# Nanobody design against acyl-CoA thioester hydrolase

The target, acyl-CoA thioester hydrolase: MTFTYQVLVRWSDIDSYDHVNNVRYFDYLQEARIAFLSQLMDTTGDYFARYPCVLVSQTVDYLRPILLRHPPYDVDVWVQSVGTTSYTLGSRIVDRSGESEDVYAKAESVIVAVDGRTHAKRVLGDVERAALVQQVAAT

The starting nanobody, numbered sequentially: EVQLVESGGGQVETGGSLRLSCQASGSLPGDSVVAWFRQRPGKEREFVATIPVKGDSTTYGSSVKGRFTISRDNAKSTVYLQMNSLKPEDTAVYYCYASDPRNTSWGQGTQVTVSS

Modelled complex:
Amino acid sequence: MTFTYQVLVRWSDIDSYDHVNNVRYFDYLQEARIAFLSQLMDTTGDYFARYPCVLVSQTVDYLRPILLRHPPYDVDVWVQSVGTTSYTLGSRIVDRSGESEDVYAKAESVIVAVDGRTHAKRVLGDVERAALVQQVAAT
Amino acid sequence: EVQLVESGGGQVETGGSLRLSCQASGSLPGDSVVAWFRQRPGKEREFVATIPVKGDSTTYGSSVKGRFTISRDNAKSTVYLQMNSLKPEDTAVYYCYASDPRNTSWGQGTQVTVSS
Repeated sequence: MTFTYQVLVRWSDIDSYDHVNNVRYFDYLQEARIAFLSQLMDTTGDYFARYPCVLVSQTVDYLRPILLRHPPYDVDVWVQSVGTTSYTLGSRIVDRSGESEDVYAKAESVIVAVDGRTHAKRVLGDVERAALVQQVAAT
Repeated sequence: EVQLVESGGGQVETGGSLRLSCQASGSLPGDSVVAWFRQRPGKEREFVATIPVKGDSTTYGSSVKGRFTISRDNAKSTVYLQMNSLKPEDTAVYYCYASDPRNTSWGQGTQVTVSS
């Protein structure tokens, strides 16, 4: 199951080469991830308070430069794998305004469940685990 | 990557029982999660049940809760699904799933057919 979040490129995201600065891709990915997890955990943007977690590793492949334009880009997010205390999300930034999909970036993000007070690693709760497992991308 | 092979599917009458097995090709890591999914005719694949490799915390899809039980035998690297009180709407291909933080594996599926 794939979740899609729309991102509007802002004027301030553009660097001196007329492209979105590579650091801003992390912002787009973060906003999409928060929206995905909030919807998945049935919270209205407050999932972190109820299901504290941290990003511990993220890789981004920069495939095409993102440009300032009117139509938004799509950020797809899906669950790649689920463990007992952590999980991996897959993401990609795509343009769907034409007849085909053009992929601009791909990412993998490793998320670890933590206790909100101590920040120690915790086992995913039953609700969290079931929600994540239910969203695992089918073949 | 761990390979998964389901078995135990077949035909059974309404109200009957079946037990599905899923054999993993090797030991599942302790931080793994195992699950069963199914795909009913003309429907998308749907979640049935999940259990972590370590711990006994089980969760079920609403349509099977109270009738199906997921379990595992870590020494045999095997995951089970006990299906009781079967209904025609339980007719589906059942898929075994296993994952850890980095890897996901799916079985090829086993057919369960529940006759009226």

All structures and changes in binding described here are predictions, not measurements.

## Round 1: P101E

P101E, in CDR3, is predicted to be beneficial. The proline lies against target G83 and S86, its backbone hydrogen-bonding to S81 and T88. Glutamate keeps the T88 bond, adds one to S86 and reaches target V110, while binder N103 and T104 pick up bonds to S81. A longer, more flexible residue probably fits these strands better. This becomes the template.

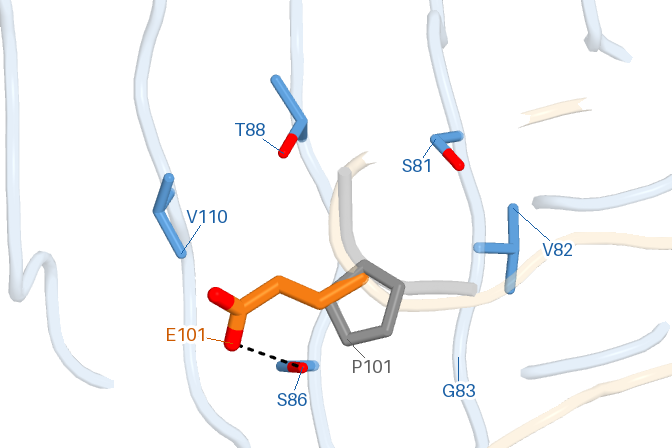
P101E near target S81, S86, T88 and V110, with the old side chain gray, the new one orange and the target blue. Here and below, any dashes link polar atoms that lie close in one sampled model; only those that persist from model to model count as bonds in the text.

## Round 2: D100V

With D100V, predicted binding is reduced. The backbone of this CDR3 aspartate bonds to target S81 and V82; valine makes no lasting contact, and the nanobody shifts. Since the lost bonds are main-chain ones, the branched side chain may be disturbing the loop's shape. D100 stays.

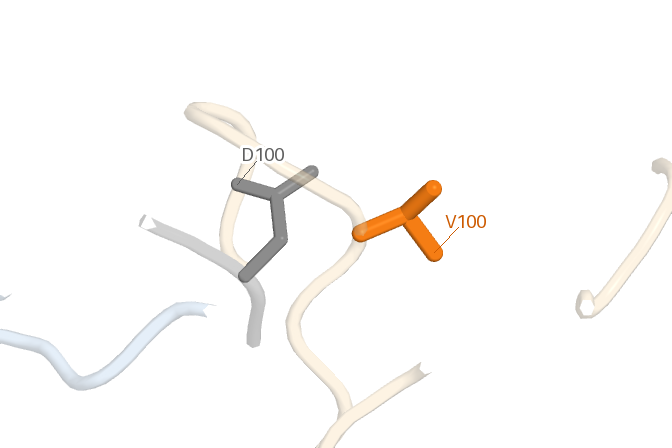
D100V, with the old binder laid onto the new pose.

## Round 3: S99A

S99A is predicted to be deleterious. The serine, also in CDR3, hydrogen-bonds to the backbone of target V82. Alanine lacks the hydroxyl and only grazes V82 and G83, and the binder settles differently. That small polar group seems to help position the loop, and the template keeps it.

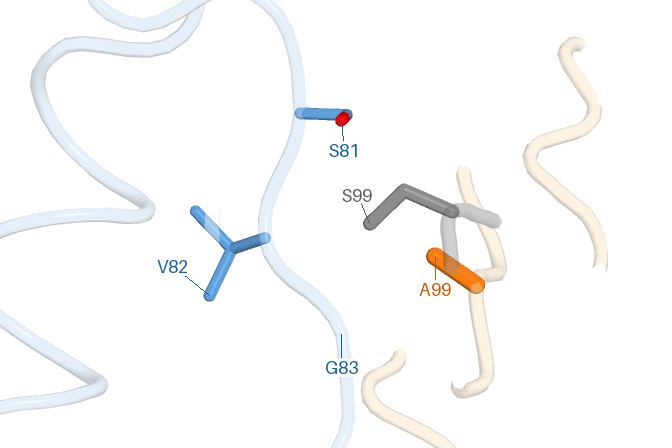
S99A beside target S81, V82 and G83.

## Round 4: V33F

V33F, in CDR1, sharply reduces predicted binding. Valine nestles against target G83, T84 and R129. The ring reaches V82, R129 and V133, but the binder moves, losing the main-chain pairing of its D31 with target T84 and the contact of its P52 with R129. The space is probably too tight for phenylalanine, and the change is dropped.

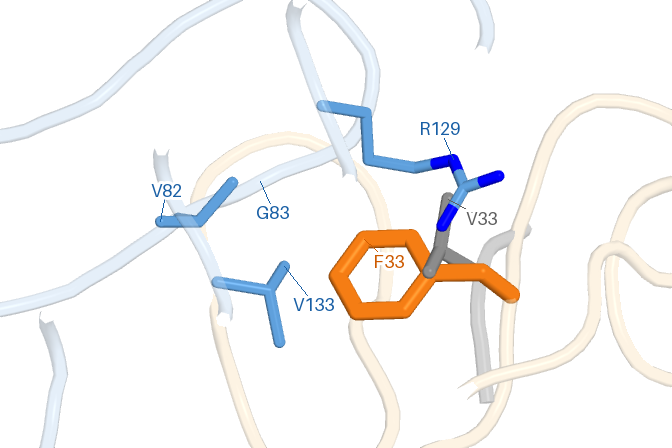
V33F among target V82, G83, R129 and V133, with the old binder laid onto the new pose.

## Round 5: T104L

Predicted binding is essentially unchanged by T104L. This CDR3 threonine bonds to target S81 and the backbone of Q80, whereas leucine merely brushes them and V136. Those bonds apparently contribute little on balance, perhaps because water serves as well. The template stands.

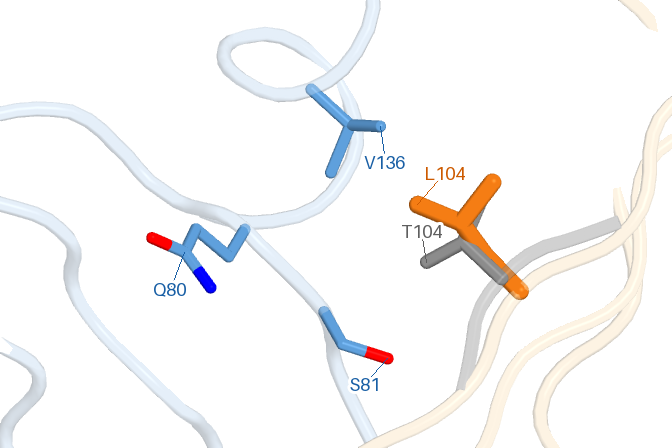
T104L near target Q80, S81 and V136.

## Round 6: K54S+E101V

The pair K54S+E101V is predicted to be neutral. In CDR2, K54 has no stable partner, and serine scarcely reaches target T84. V101 gives up the hydrogen bond to target S86 and the contact with V110, but rests on S86 and Y87 and bonds through its backbone to S81 and T88. Position 101 may not need a charge, though K54S could mask a cost. Neither change is kept.

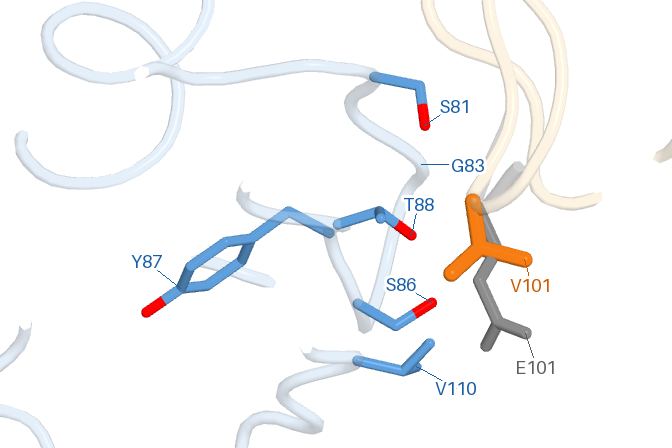
E101V with target S81, S86, Y87, T88 and V110.

## Round 7: S57G+T104N

S57G+T104N improves predicted binding. In CDR2, glycine sheds the serine's side-chain bonds to target D126 and R129 but keeps the backbone bond to R129. N104 still bonds to the backbone of target Q80 and releases S81, which binder S99 and E101 now engage. CDR3 may be seated better, or glycine may ease CDR2 against the helix; the effects cannot be separated. Both changes enter the template.

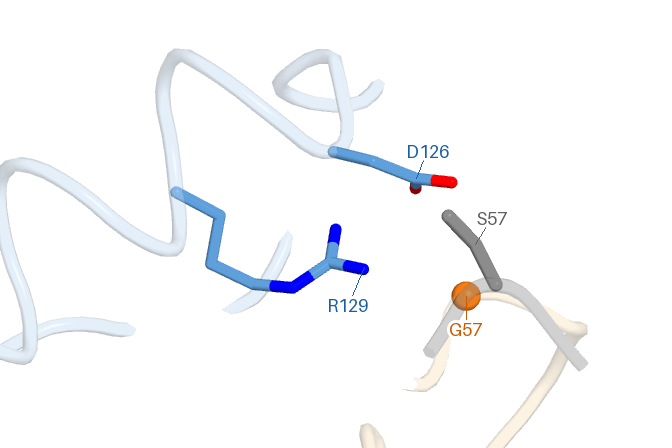
S57G beside target D126 and R129.

## Round 8: S99I

S99I is predicted to be strongly deleterious. Isoleucine lies against target Q80 and S81 but cannot make serine's bond to the V82 backbone. The nanobody is displaced, and its D31 and V33 lose their hold on the target's G83–T84 loop. As with alanine the hydroxyl is missing, and added bulk probably compounds the loss. Serine remains.

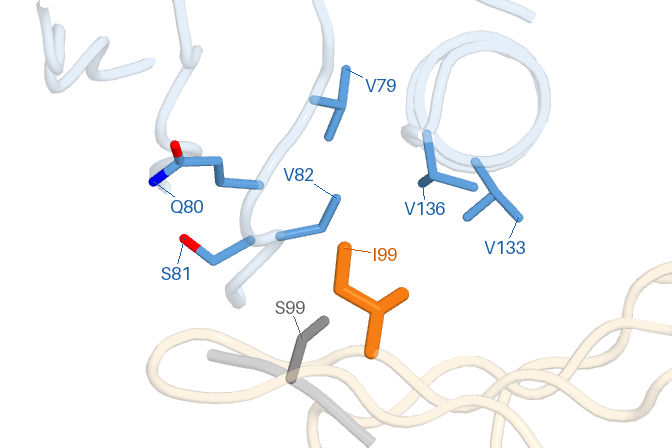
S99I near target Q80, S81, V82, V133 and V136.

## Round 9: G30R+S32D

Predicted binding falls steeply with G30R+S32D. Both original CDR1 residues only skim target T84; R30 finds no consistent partner and D32 remains peripheral. Elsewhere, binder V33 loses target T84 and W106 loses V136. These contacts hardly explain so large an effect, though CDR1 may need its glycine or tolerate the new charges poorly. The pair is discarded.

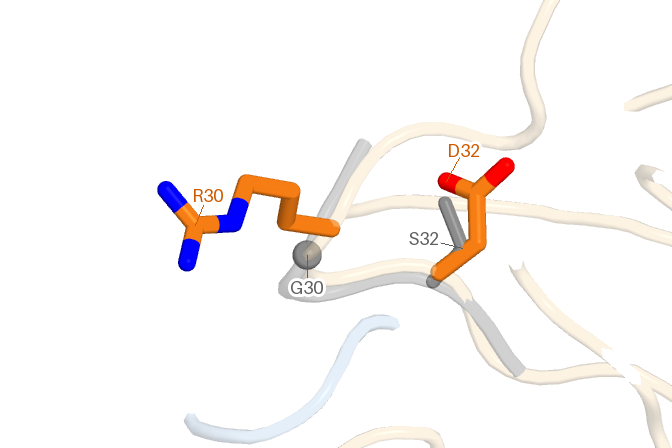
The binder changes G30R and S32D.

## Round 10: T50V+Y97E

T50V+Y97E is predicted to be deleterious. In CDR2, valine packs against target R129 and V133, where threonine only grazed V133. In CDR3, glutamate largely gives up the tyrosine's contact with target V136, and binder N104 loses its bond to Q80. Replacing a ring with a charge beside a hydrophobic residue is the likelier cause, but neither change is tried alone. Neither is retained.

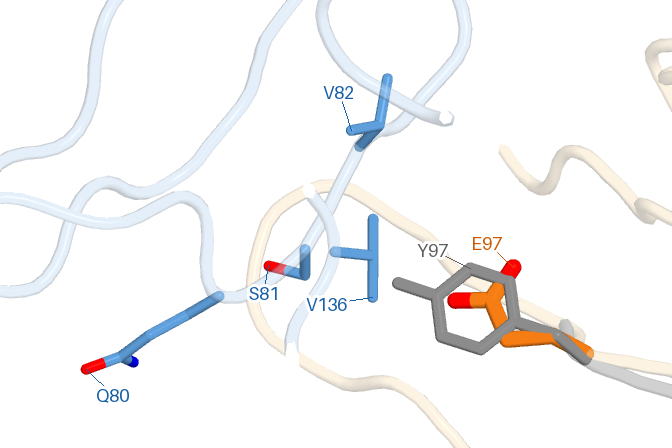
Y97E near target Q80, S81, V82 and V136.

## Round 11: D31H

With D31H, predicted binding is greatly reduced. The aspartate pairs with target T84 main chain to main chain. Histidine still bonds to T84 through its backbone, but that pairing is gone, and CDR3 loses backbone bonds to target S81 and T88. Aspartate may support a CDR1 shape on which the neighboring loop depends. The template keeps D31.

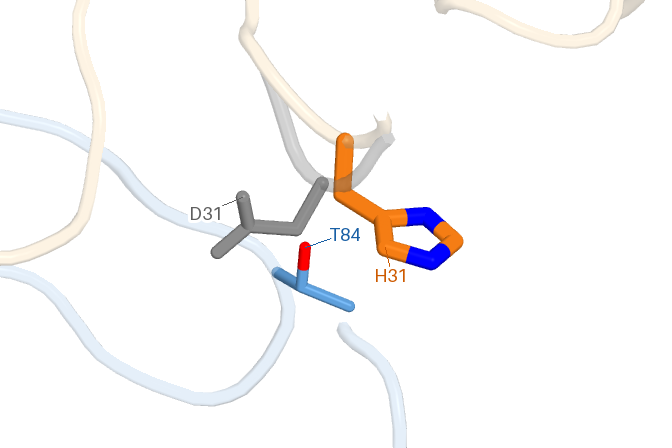
D31H beside target T84, with the old binder laid onto the new pose.

## Round 12: G55L

G55L is predicted to be beneficial. This CDR2 glycine makes no persistent contact, whereas leucine reaches T84 and V123 on the target's loops. Binder V33 loses its own contact with T84, but covering additional nonpolar surface plausibly outweighs that. L55 joins the template.

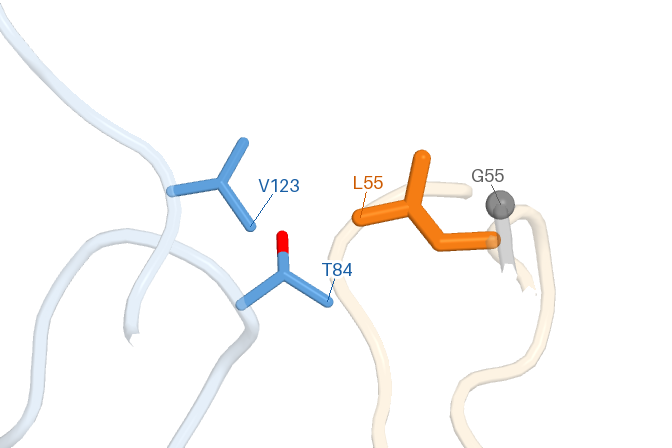
G55L with target T84 and V123.

## Round 13: G57V

G57V lowers predicted binding. Valine presses against target D126 and loses glycine's backbone bond to R129, while binder L55 comes off T84. A branched hydrophobic group probably suits this charged stretch of helix poorly and may distort CDR2. Glycine stays.

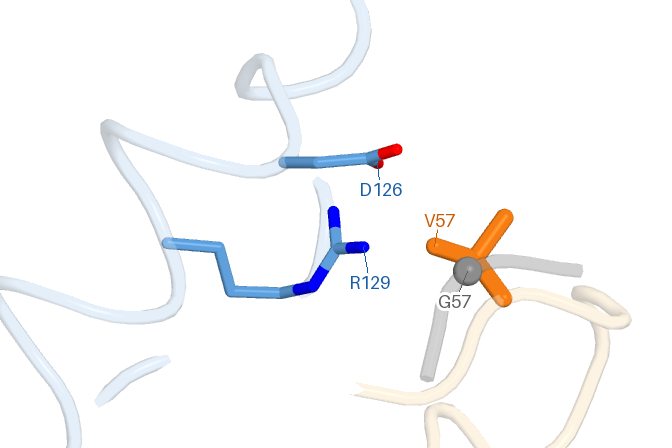
G57V next to target D126 and R129.

## Round 14: G57Y+S99Y

G57Y+S99Y is predicted to be severely deleterious. The template's G57 bonds to target R129 and its S99 to V82, but the double tyrosine variant cannot be placed reliably, so there are no new contacts to interpret. Crowding would fit the earlier results at both positions, although either tyrosine might be responsible. The template is unaltered.

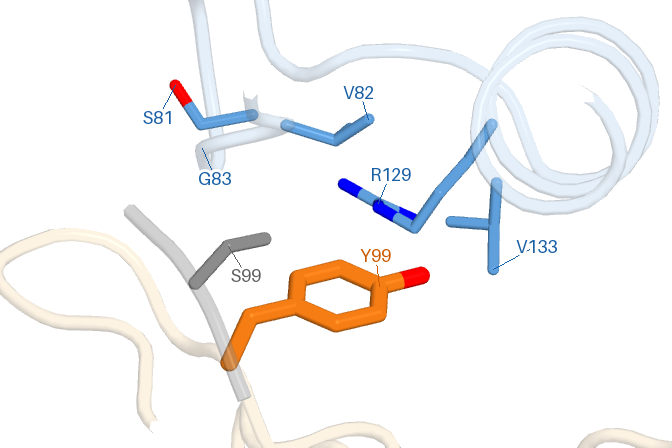
S99Y with target S81, V82, G83, R129 and V133.

## Round 15: L55I+R102K

L55I+R102K leaves predicted binding about the same. Isoleucine covers target T84 and V123 as leucine does. In CDR3, lysine, like arginine, makes only glancing contact with target S81, T88 and V110. Each swap preserves the chemistry and most of the contacts, which likely explains the result. Neither is carried forward.

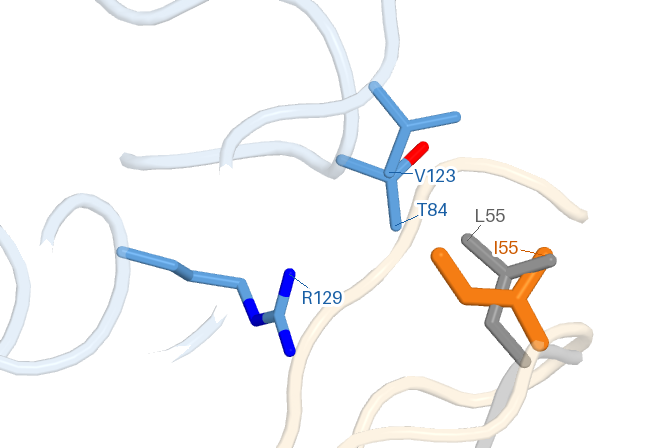
L55I near target T84, V123 and R129.

## Round 16: Y97W

Y97W is predicted to be neutral. Tryptophan extends the tyrosine's contact with target V136 to V82 and V133. However, binder E101 loses backbone bonds to target S81 and T88, while R102 and N103 take up S81. The extra packing may be offset by this rearrangement of CDR3, and Y97 stays.

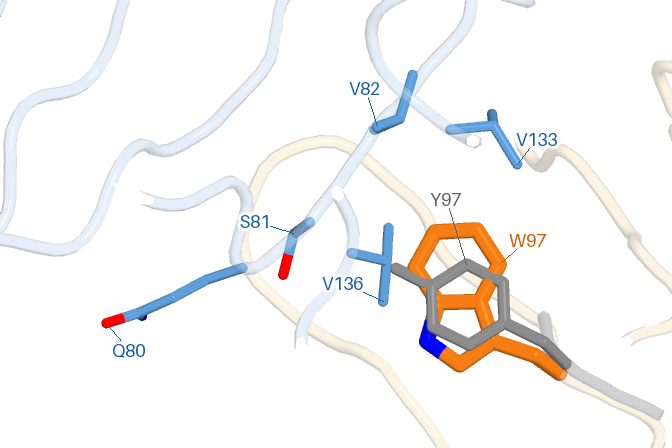
Y97W among target Q80, S81, V82, V133 and V136.

## The final design

The best design is the template from round 12, carrying G55L+S57G+P101E+T104N. Its interface is modelled with confidence, and its predicted binding is much improved over the start.

Final sequence: EVQLVESGGGQVETGGSLRLSCQASGSLPGDSVVAWFRQRPGKEREFVATIPVKLDGTTYGSSVKGRFTISRDNAKSTVYLQMNSLKPEDTAVYYCYASDERNNSWGQGTQVTVSS

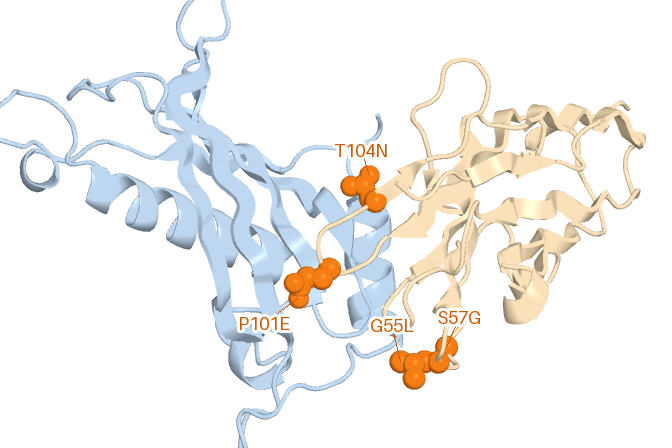
The final complex, with the target pale blue, the binder pale orange and side chains that differ from the start as orange spheres.

## What this target wants

Along the target's strands, the predictions favor a CDR3 that hydrogen-bonds closely to Q80, S81, V82, S86 and T88. Binder position 99 wants serine's small hydroxyl, and 100 does better with aspartate than valine. Glutamate is favored over proline at 101, where valine may also serve. Position 104 is more permissive.

At the target's G83–T84 loop, the predictions favor D31 and a compact V33 on the binder, with an aliphatic residue such as leucine or isoleucine at 55 reaching T84 and V123. Facing target D126 and R129, binder position 57 appears best kept small, with its backbone free to bond to R129.

Target V133 and V136 offer a hydrophobic surface, covered by framework F37, F47 and W106 and by an aromatic residue at 97, either tyrosine or tryptophan. The framework residues are never varied, so their importance is inferred from contacts alone.

The predictions argue against bulk at binder positions 33, 57 and 99, loss of the hydroxyl at 99, and histidine at 31. Charges at 30, 32 and 97 are also suspect, though they appear only in paired changes. New contacts seem to pay only when the existing backbone hydrogen bonds survive largely intact.